Designing a minibinder against a cyclophilin-like domain

The target is a cyclophilin-like domain-containing protein from Pseudomonadota, and its site poses a mixed chemical problem. Loops present tryptophan, proline and alanine, while nearby strands mingle aromatic rings with acidic side chains. A binder has to cover the nonpolar surface without stranding those charges away from water. All structures and binding effects described here are inferred by computation, not observed in experiments.

Target sequence: MGQAIVIRFEGRAIAAALDDTPDARAFAALLPLTLTLEDYAATEKIADLPSKLPARDAATGHTPSVGDIAYYAPWGNLAIFHKPFRHSPGLVKLGRLTEEGDVARLAKPGSVRVEIAKAP

Starting binder: QSAEDRARIAEMEAALREIKAQKEELEAQGASMAELLEFLAEQFALLKKEYKDLPGYNQVKHEQGRDI

The starting minibinder has three helices and a short C-terminal tail. Each candidate is made from, and compared with, the best design so far, called the template. Edited positions always belong to the binder, and target residues are identified as such.

Candidate 1. With L40→N and K61→L, predicted affinity falls. In the template, L40 in helix 2 rests against target P74, while K61 in helix 3 forms a salt bridge with target D48 and lies against target W75. The candidate has no reliable pose. Placing an amide on a nonpolar patch and removing a charge partner could each be costly.

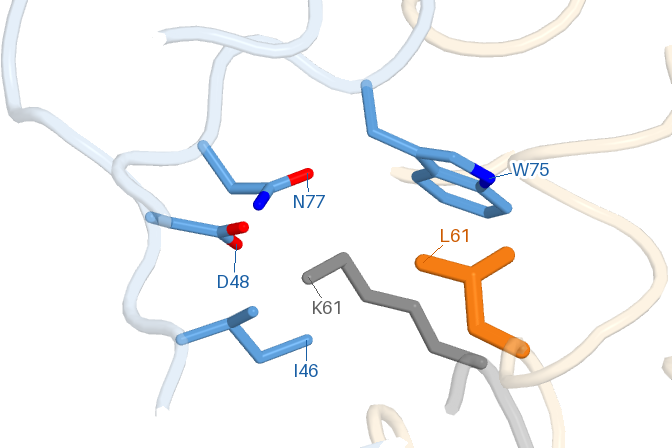
K61→L laid onto the template's pose near target D48 and W75, with the old side chain gray, the new one orange and target residues blue. Dashes in these pictures mark polar contacts in a single prediction; only those that persist from model to model count as bonds in the text.

Candidate 2. The pair L16→S and R66→K scores below the template in the model. In helix 1, serine gives up leucine's contact with target W75. In the tail, lysine keeps the salt bridge to target E44 but leaves target Y40 for target R86, S88 and L91. Binder H62 also loses target E38 and I46, and binder L37 loses target P89. Preserving the charge is evidently not enough to offset these combined changes.

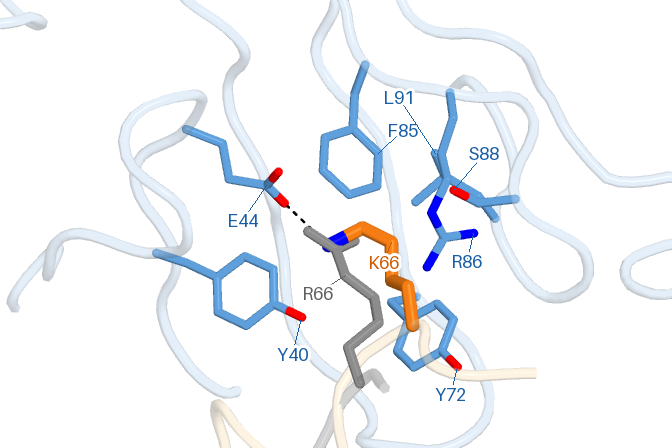
R66→K among target Y40, E44, Y72 and F85.

Candidate 3. Combining A41→K, K48→Y, N58→Y and K61→F makes predicted affinity fall steeply. The aromatic rings replace both lysines that pair with target D48 and the asparagine that hydrogen-bonds to target E38. Meanwhile, a new lysine sits where A41 only grazes target K52, A73 and P74. No convincing complex emerges, plausibly because the acids lose their partners.

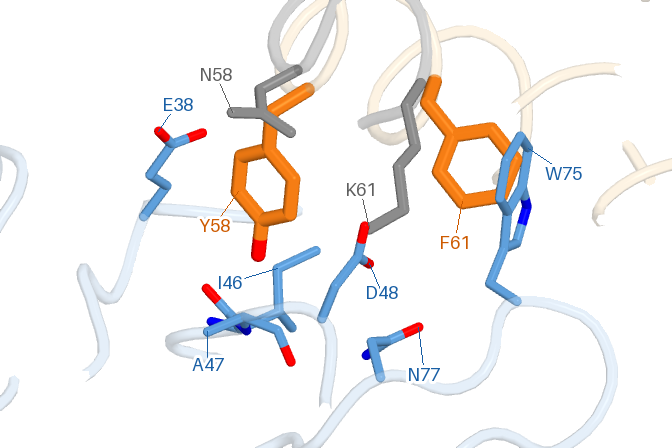
K61→F and N58→Y laid onto the template's pose near target E38, D48 and W75.

Candidate 4. The single edit F44→L is computed to be strongly unfavorable. F44, in helix 2, presses against target P74 and W75, and with leucine the model cannot place the binder reliably. Leucine is still hydrophobic, so the likely loss is the broad, flat face that phenylalanine offers to proline and indole rings.

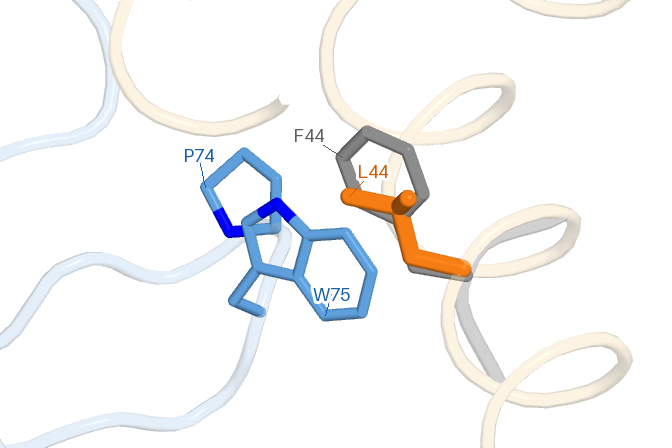
F44→L laid onto the template's pose beside target P74 and W75.

Candidate 5. A binder carrying A34→K and L37→F is much less likely to bind, by the model. Both lie in helix 2, where A34 brushes target A59 and L37 nestles among target A58, A59, P74, P89 and G90. The new pose is uncertain. These small target residues let the helix approach closely, which may leave little room for either larger side chain.

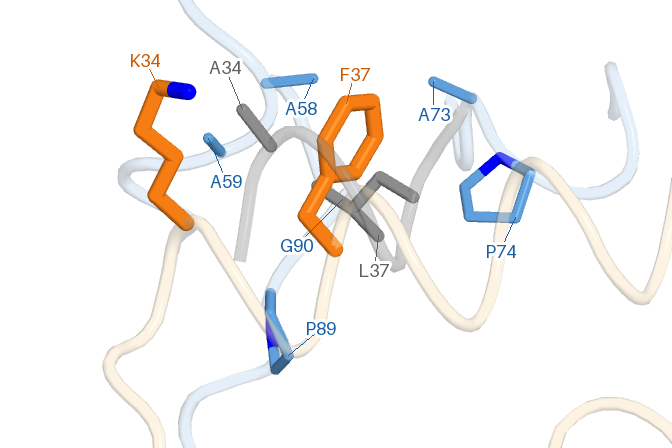
L37→F and A34→K near target A58, A59, P74 and P89.

Candidate 6. L37→Y together with L40→I scores far below the template in the model. Tyrosine brings bulk and a hydroxyl to the nonpolar patch around target A58 and P89, while isoleucine reshapes the side chain that meets target P74. No dependable pose results. A ring at 37 is again a suspect, though it is not tested alone.

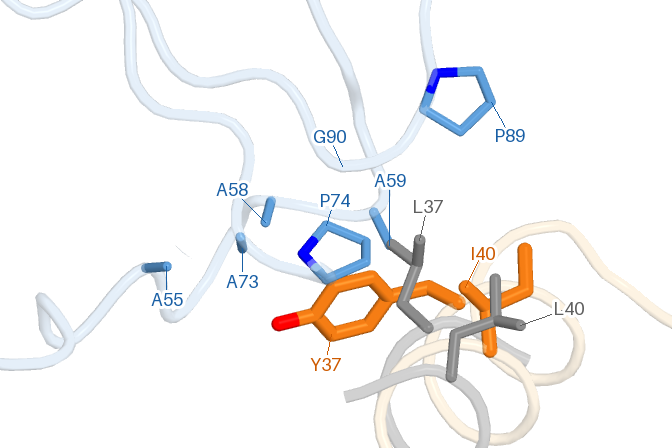
L37→Y and L40→I near target A58, P74 and P89.

Candidate 7. Predicted affinity falls sharply with A41→L, K61→L, H62→R and G65→M. In the template, H62 in helix 3 lies against target E38, Y40 and I46, and the backbone of G65 hydrogen-bonds to target W75. The candidate finds no clear placement. Lost charge at 61, crowding at 41 or 62, and reduced backbone freedom at 65 are all possible causes.

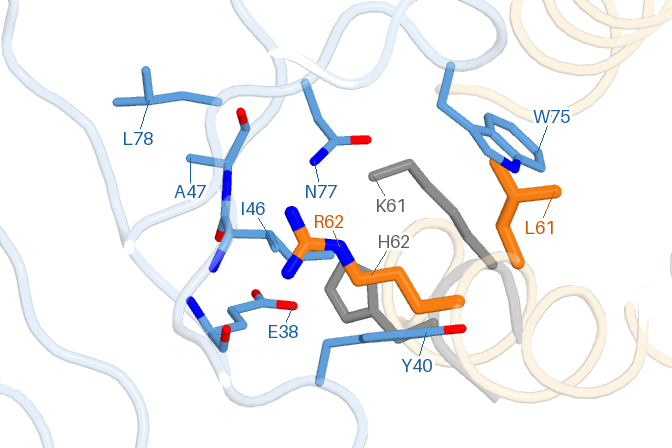
H62→R and K61→L laid onto the template's pose near target E38, Y40, I46 and W75.

Candidate 8. The edits A41→I and L47→K are computed to be very unfavorable. Isoleucine adds branched bulk where helix 2 skims target A73 and P74, and lysine puts a charge where L47 touches target W75. With no trustworthy pose, the contacts cannot show which matters more.

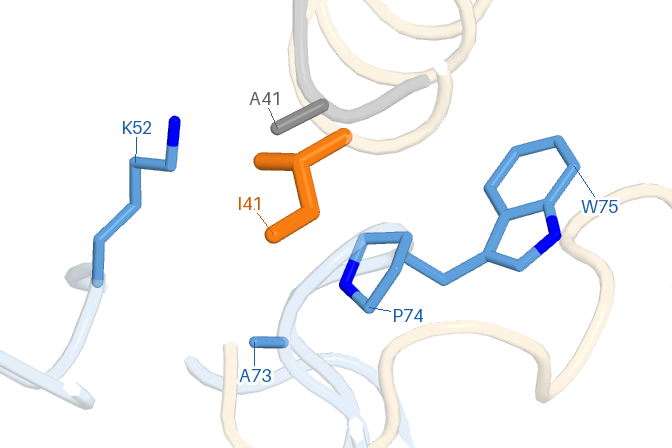
A41→I laid onto the template's pose near target K52, A73 and P74.

Candidate 9. With F44→V alone, the binder is less likely to bind, by the model. Valine lacks the ring that meets target P74 and W75, and the placement becomes uncertain. Both aliphatic replacements thus point toward phenylalanine, although the contacts do not explain why valine costs less than leucine.

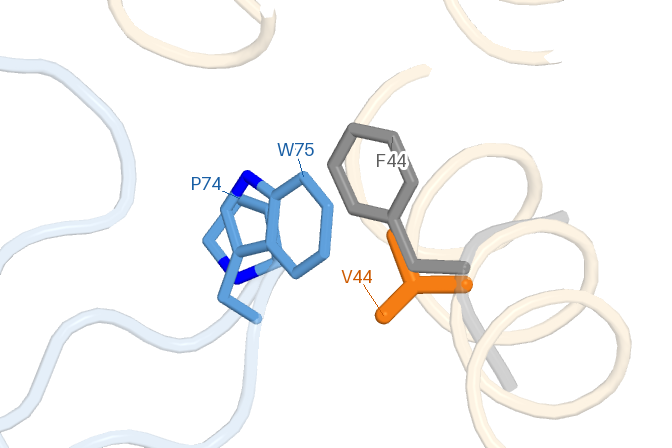
F44→V beside target P74 and W75.

Candidate 10. The set L40→F, A41→I, L47→N and R66→Y brings a large fall in predicted affinity. It enlarges two side chains near target P74 and makes a contact with target W75 polar. Tyrosine at 66 might suit the rings of target Y40, Y72 and F85, but it cannot replace arginine's salt bridge to target E44. The model settles on no firm pose.

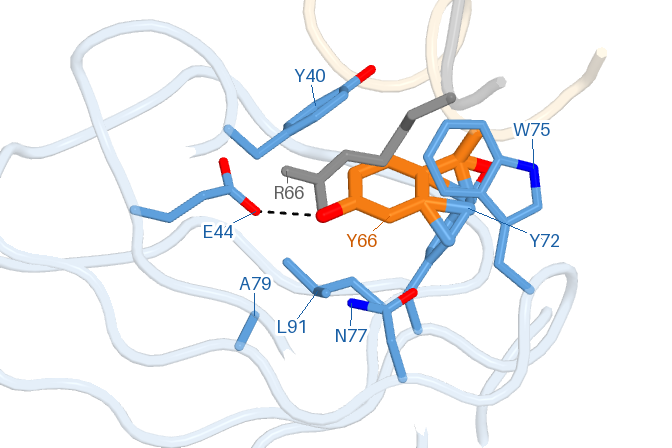
R66→Y near target Y40, E44 and Y72.

Candidate 11. A41→M with R66→Q ranks far below the template in the model, and its pose is unreliable. Glutamine can hydrogen-bond but offers no charge to target E44, while methionine needs more room near target P74 than alanine does. Either could account for the drop.

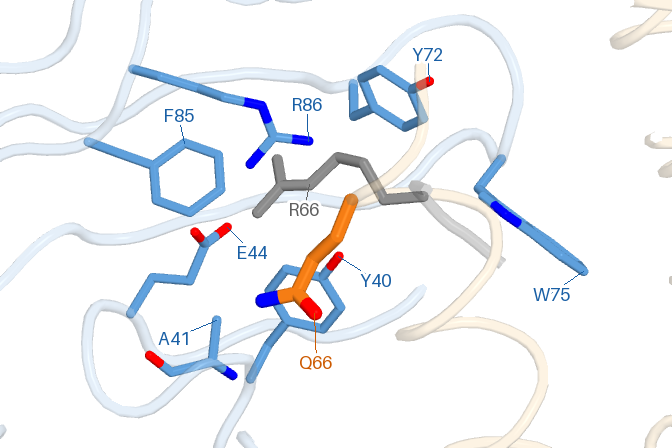
R66→Q laid onto the template's pose near target Y40, E44, Y72 and F85.

Candidate 12. Introducing M33→D, A34→D, A41→D and H62→R makes binding much less likely, by the model. The aspartates line the part of helix 2 that faces target A59, P74 and P89, and arginine displaces the histidine against target Y40 and I46. No credible complex forms. Short carboxylates are costly to shield from water and are poor helix formers, which may contribute.

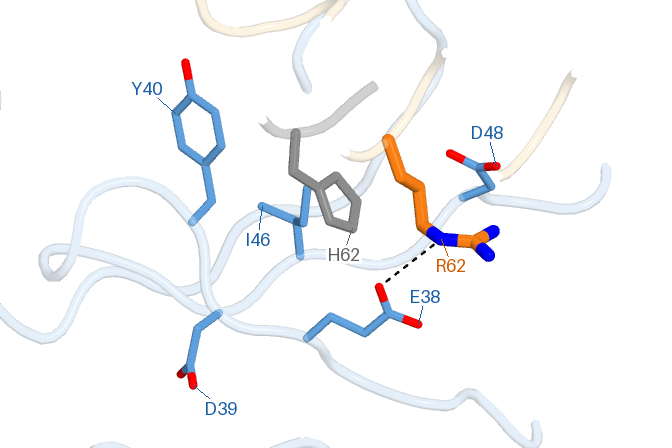
H62→R near target E38, Y40 and I46.

Candidate 13. On its own, K48→A is computed to be highly unfavorable. This helix 2 lysine forms a salt bridge with target D48 and a hydrogen bond to the backbone of target W75. Alanine can do neither, and the pose is no longer well defined. The lysine appears to be an anchor that binder K61, though paired with the same acid, cannot replace.

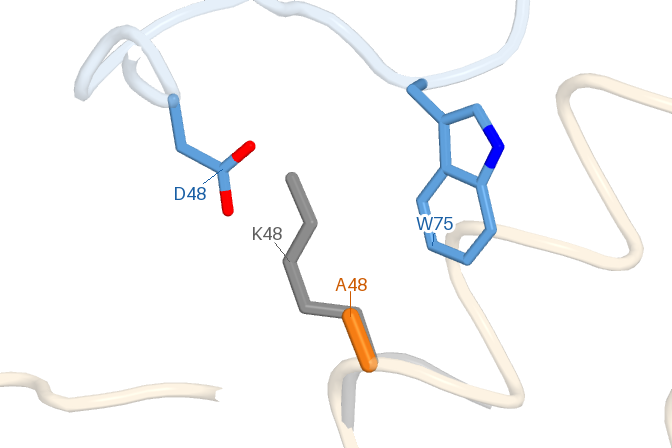
K48→A laid onto the template's pose near target D48 and W75.

Candidate 14. M33→Y lowers predicted affinity by a wide margin. Methionine, near the start of helix 2, lies against target A59 and P89, whereas the tyrosine variant has no assured placement. A rigid ring may fit this edge of the site less readily than a flexible, unbranched chain.

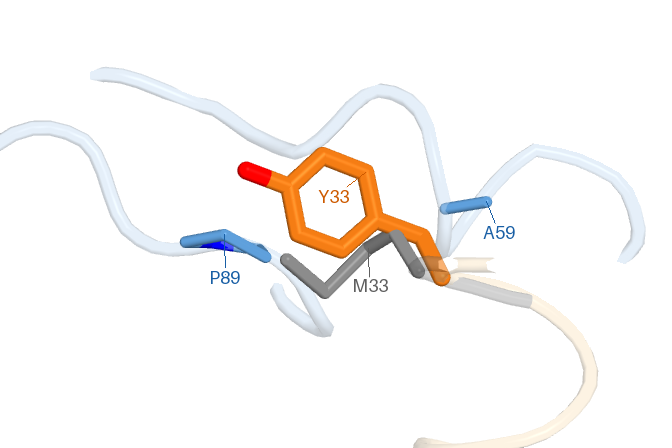
M33→Y beside target A59 and P89.

Candidate 15. With L37→I, predicted affinity rises, and this becomes the template. Isoleucine keeps target A58, A59, P74 and G90 but lets go of target P89. The tail shifts too: binder I68 picks up target P89, the backbones of binder R66 and I68 hydrogen-bond to target Y40 and R86 respectively, and binder D67 loses its salt bridge to target R86. A change of shape at constant size seems to seat the binder better.

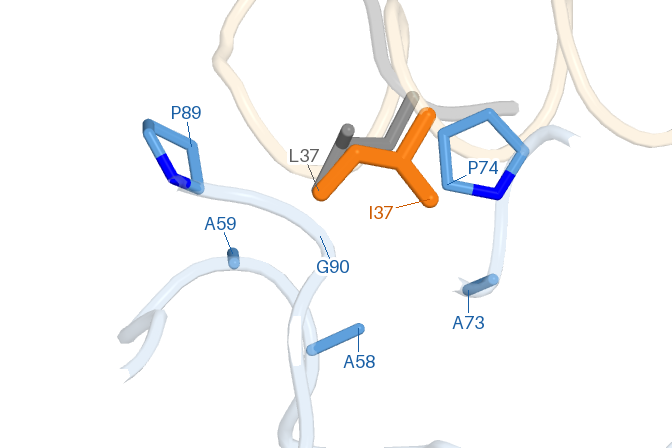
L37→I among target A58, A59, P74, P89 and G90.

Candidate 16. The combination E42→D, K48→F, Y57→E and G65→L scores far below the new template in the model. E42 has no lasting target contact, but K48 hydrogen-bonds to the backbone of target W75, and the backbone of G65 now does so to target Y40. Y57 only grazes target D48 and W75, so glutamate there could be repelled by that acid. The pose is uncertain, and losing K48 is a likely contributor, given candidate 13.

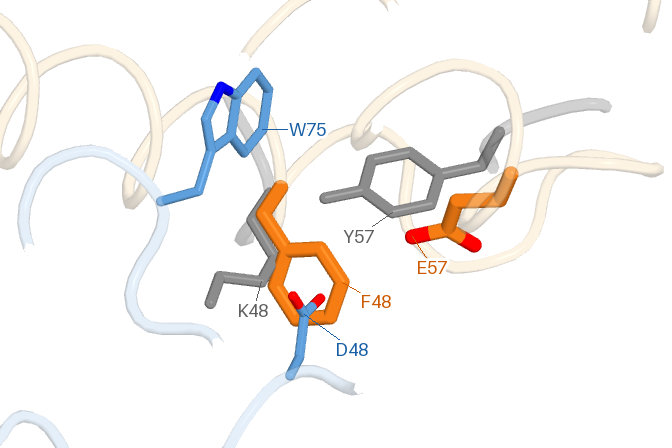
K48→F and Y57→E laid onto the template's pose near target D48 and W75.

Candidate 17. A7→K and K61→R are computed to be favorable, and both are carried forward. Position 7, in helix 1, stays clear of the target. R61 keeps the salt bridge to target D48 and the contact with target W75, a dual role suited to its flat, charged guanidinium group. Binder K48 gains packing against target W75, binder R66 reaches target R86, and binder D67 hydrogen-bonds to target Y72. Arginine is the more obvious explanation, but the edits are not separated.

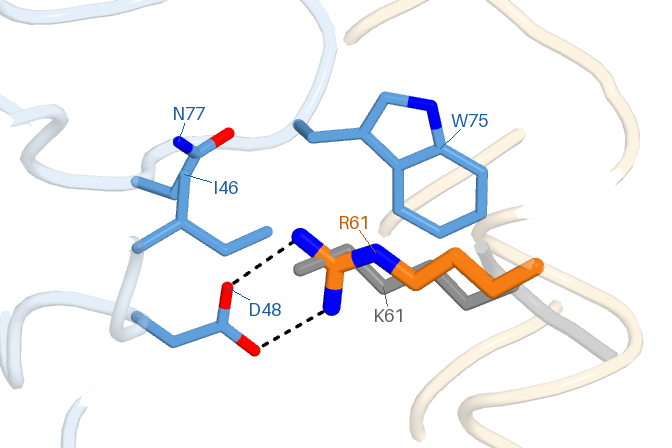
K61→R near target D48 and W75.

Candidate 18. R61→L makes the binder far less likely to bind, by the model. Leucine loses the salt bridge to target D48 and only brushes target W75. Binder H62 gains contact with that tryptophan, but binder L16 and L47 lose it, and binder L40 leaves target P74. This isolated edit suggests that a long cation at 61 helps hold the surrounding nonpolar contacts in place.

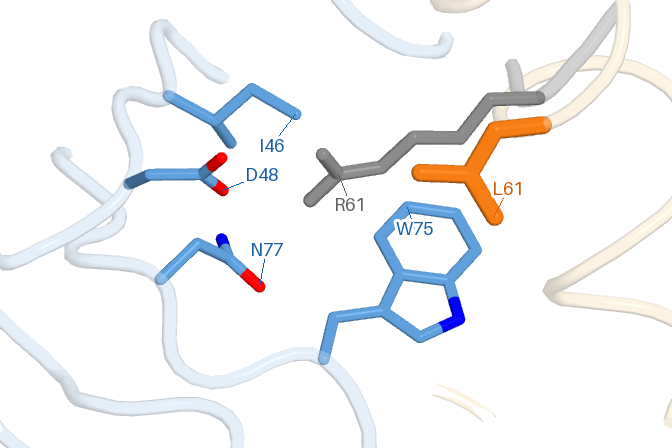
R61→L near target D48 and W75.

Candidate 19. With M33→E, N58→R, Q64→Y and D67→P, the design scores above the template in the model, and all four edits are kept. E33 retains target P89 but loses target A59. R58, in helix 3, turns a hydrogen bond with target E38 into a salt bridge, while position 64 still makes no persistent target contact. P67 exchanges hydrogen bonds for packing against target Y72 and W75, and may stiffen the tail. Binder H62 and R66 gain target W75 as binder L16 and L47 lose it; binder I37 regains target P89, and binder F44 leaves target P74. No single edit can be credited.

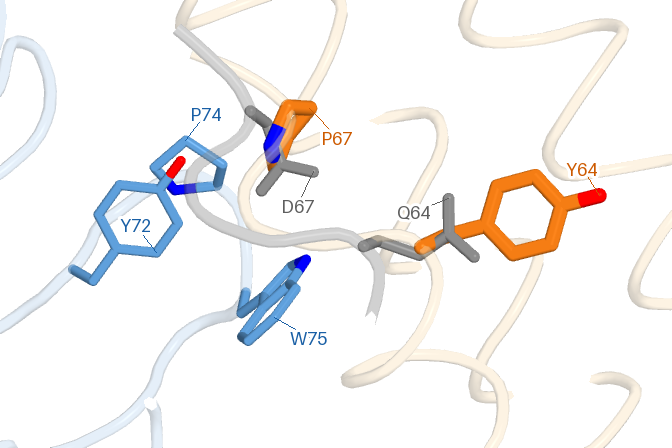
D67→P and Q64→Y with target Y72, P74 and W75.

Candidate 19 is the best design overall, with a confidently modelled interface and a predicted affinity far above that of the start. It carries A7→K, M33→E, L37→I, N58→R, K61→R, Q64→Y and D67→P.

Final binder: QSAEDRKRIAEMEAALREIKAQKEELEAQGASEAELIEFLAEQFALLKKEYKDLPGYRQVRHEYGRPI

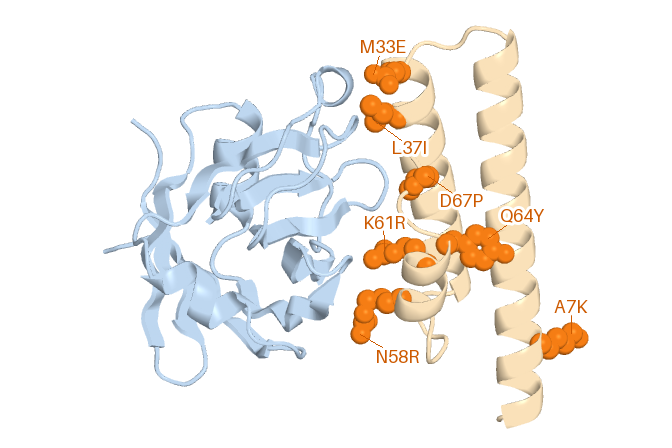
The final complex, with the target pale blue, the binder pale orange and side chains that differ from the start as orange spheres.

The predictions favor a binder that surrounds target W75 and supplies cations to the nearby acids. On the nonpolar side, they prefer phenylalanine at binder 44 against that tryptophan and isoleucine at 37 against target A58, A59, P89 and G90, with L40 retained on target P74. For target D48, they favor lysine at 48 and a long cation at 61, arginine in the best design. That design also pairs binder R58 with target E38 and binder R66 with target E44, sets binder H62 against target Y40, I46 and W75, and lays binder P67 and I68 on target Y72, though these choices are not tested singly.

The clearest things to avoid, by the model, are leucine or valine at binder 44, alanine at 48, leucine at 61 and tyrosine at 33. Rings at 37, anything larger than alanine at 41, and replacements for R66 also accompany lower predicted affinity, but only alongside other edits, so those warnings are less certain.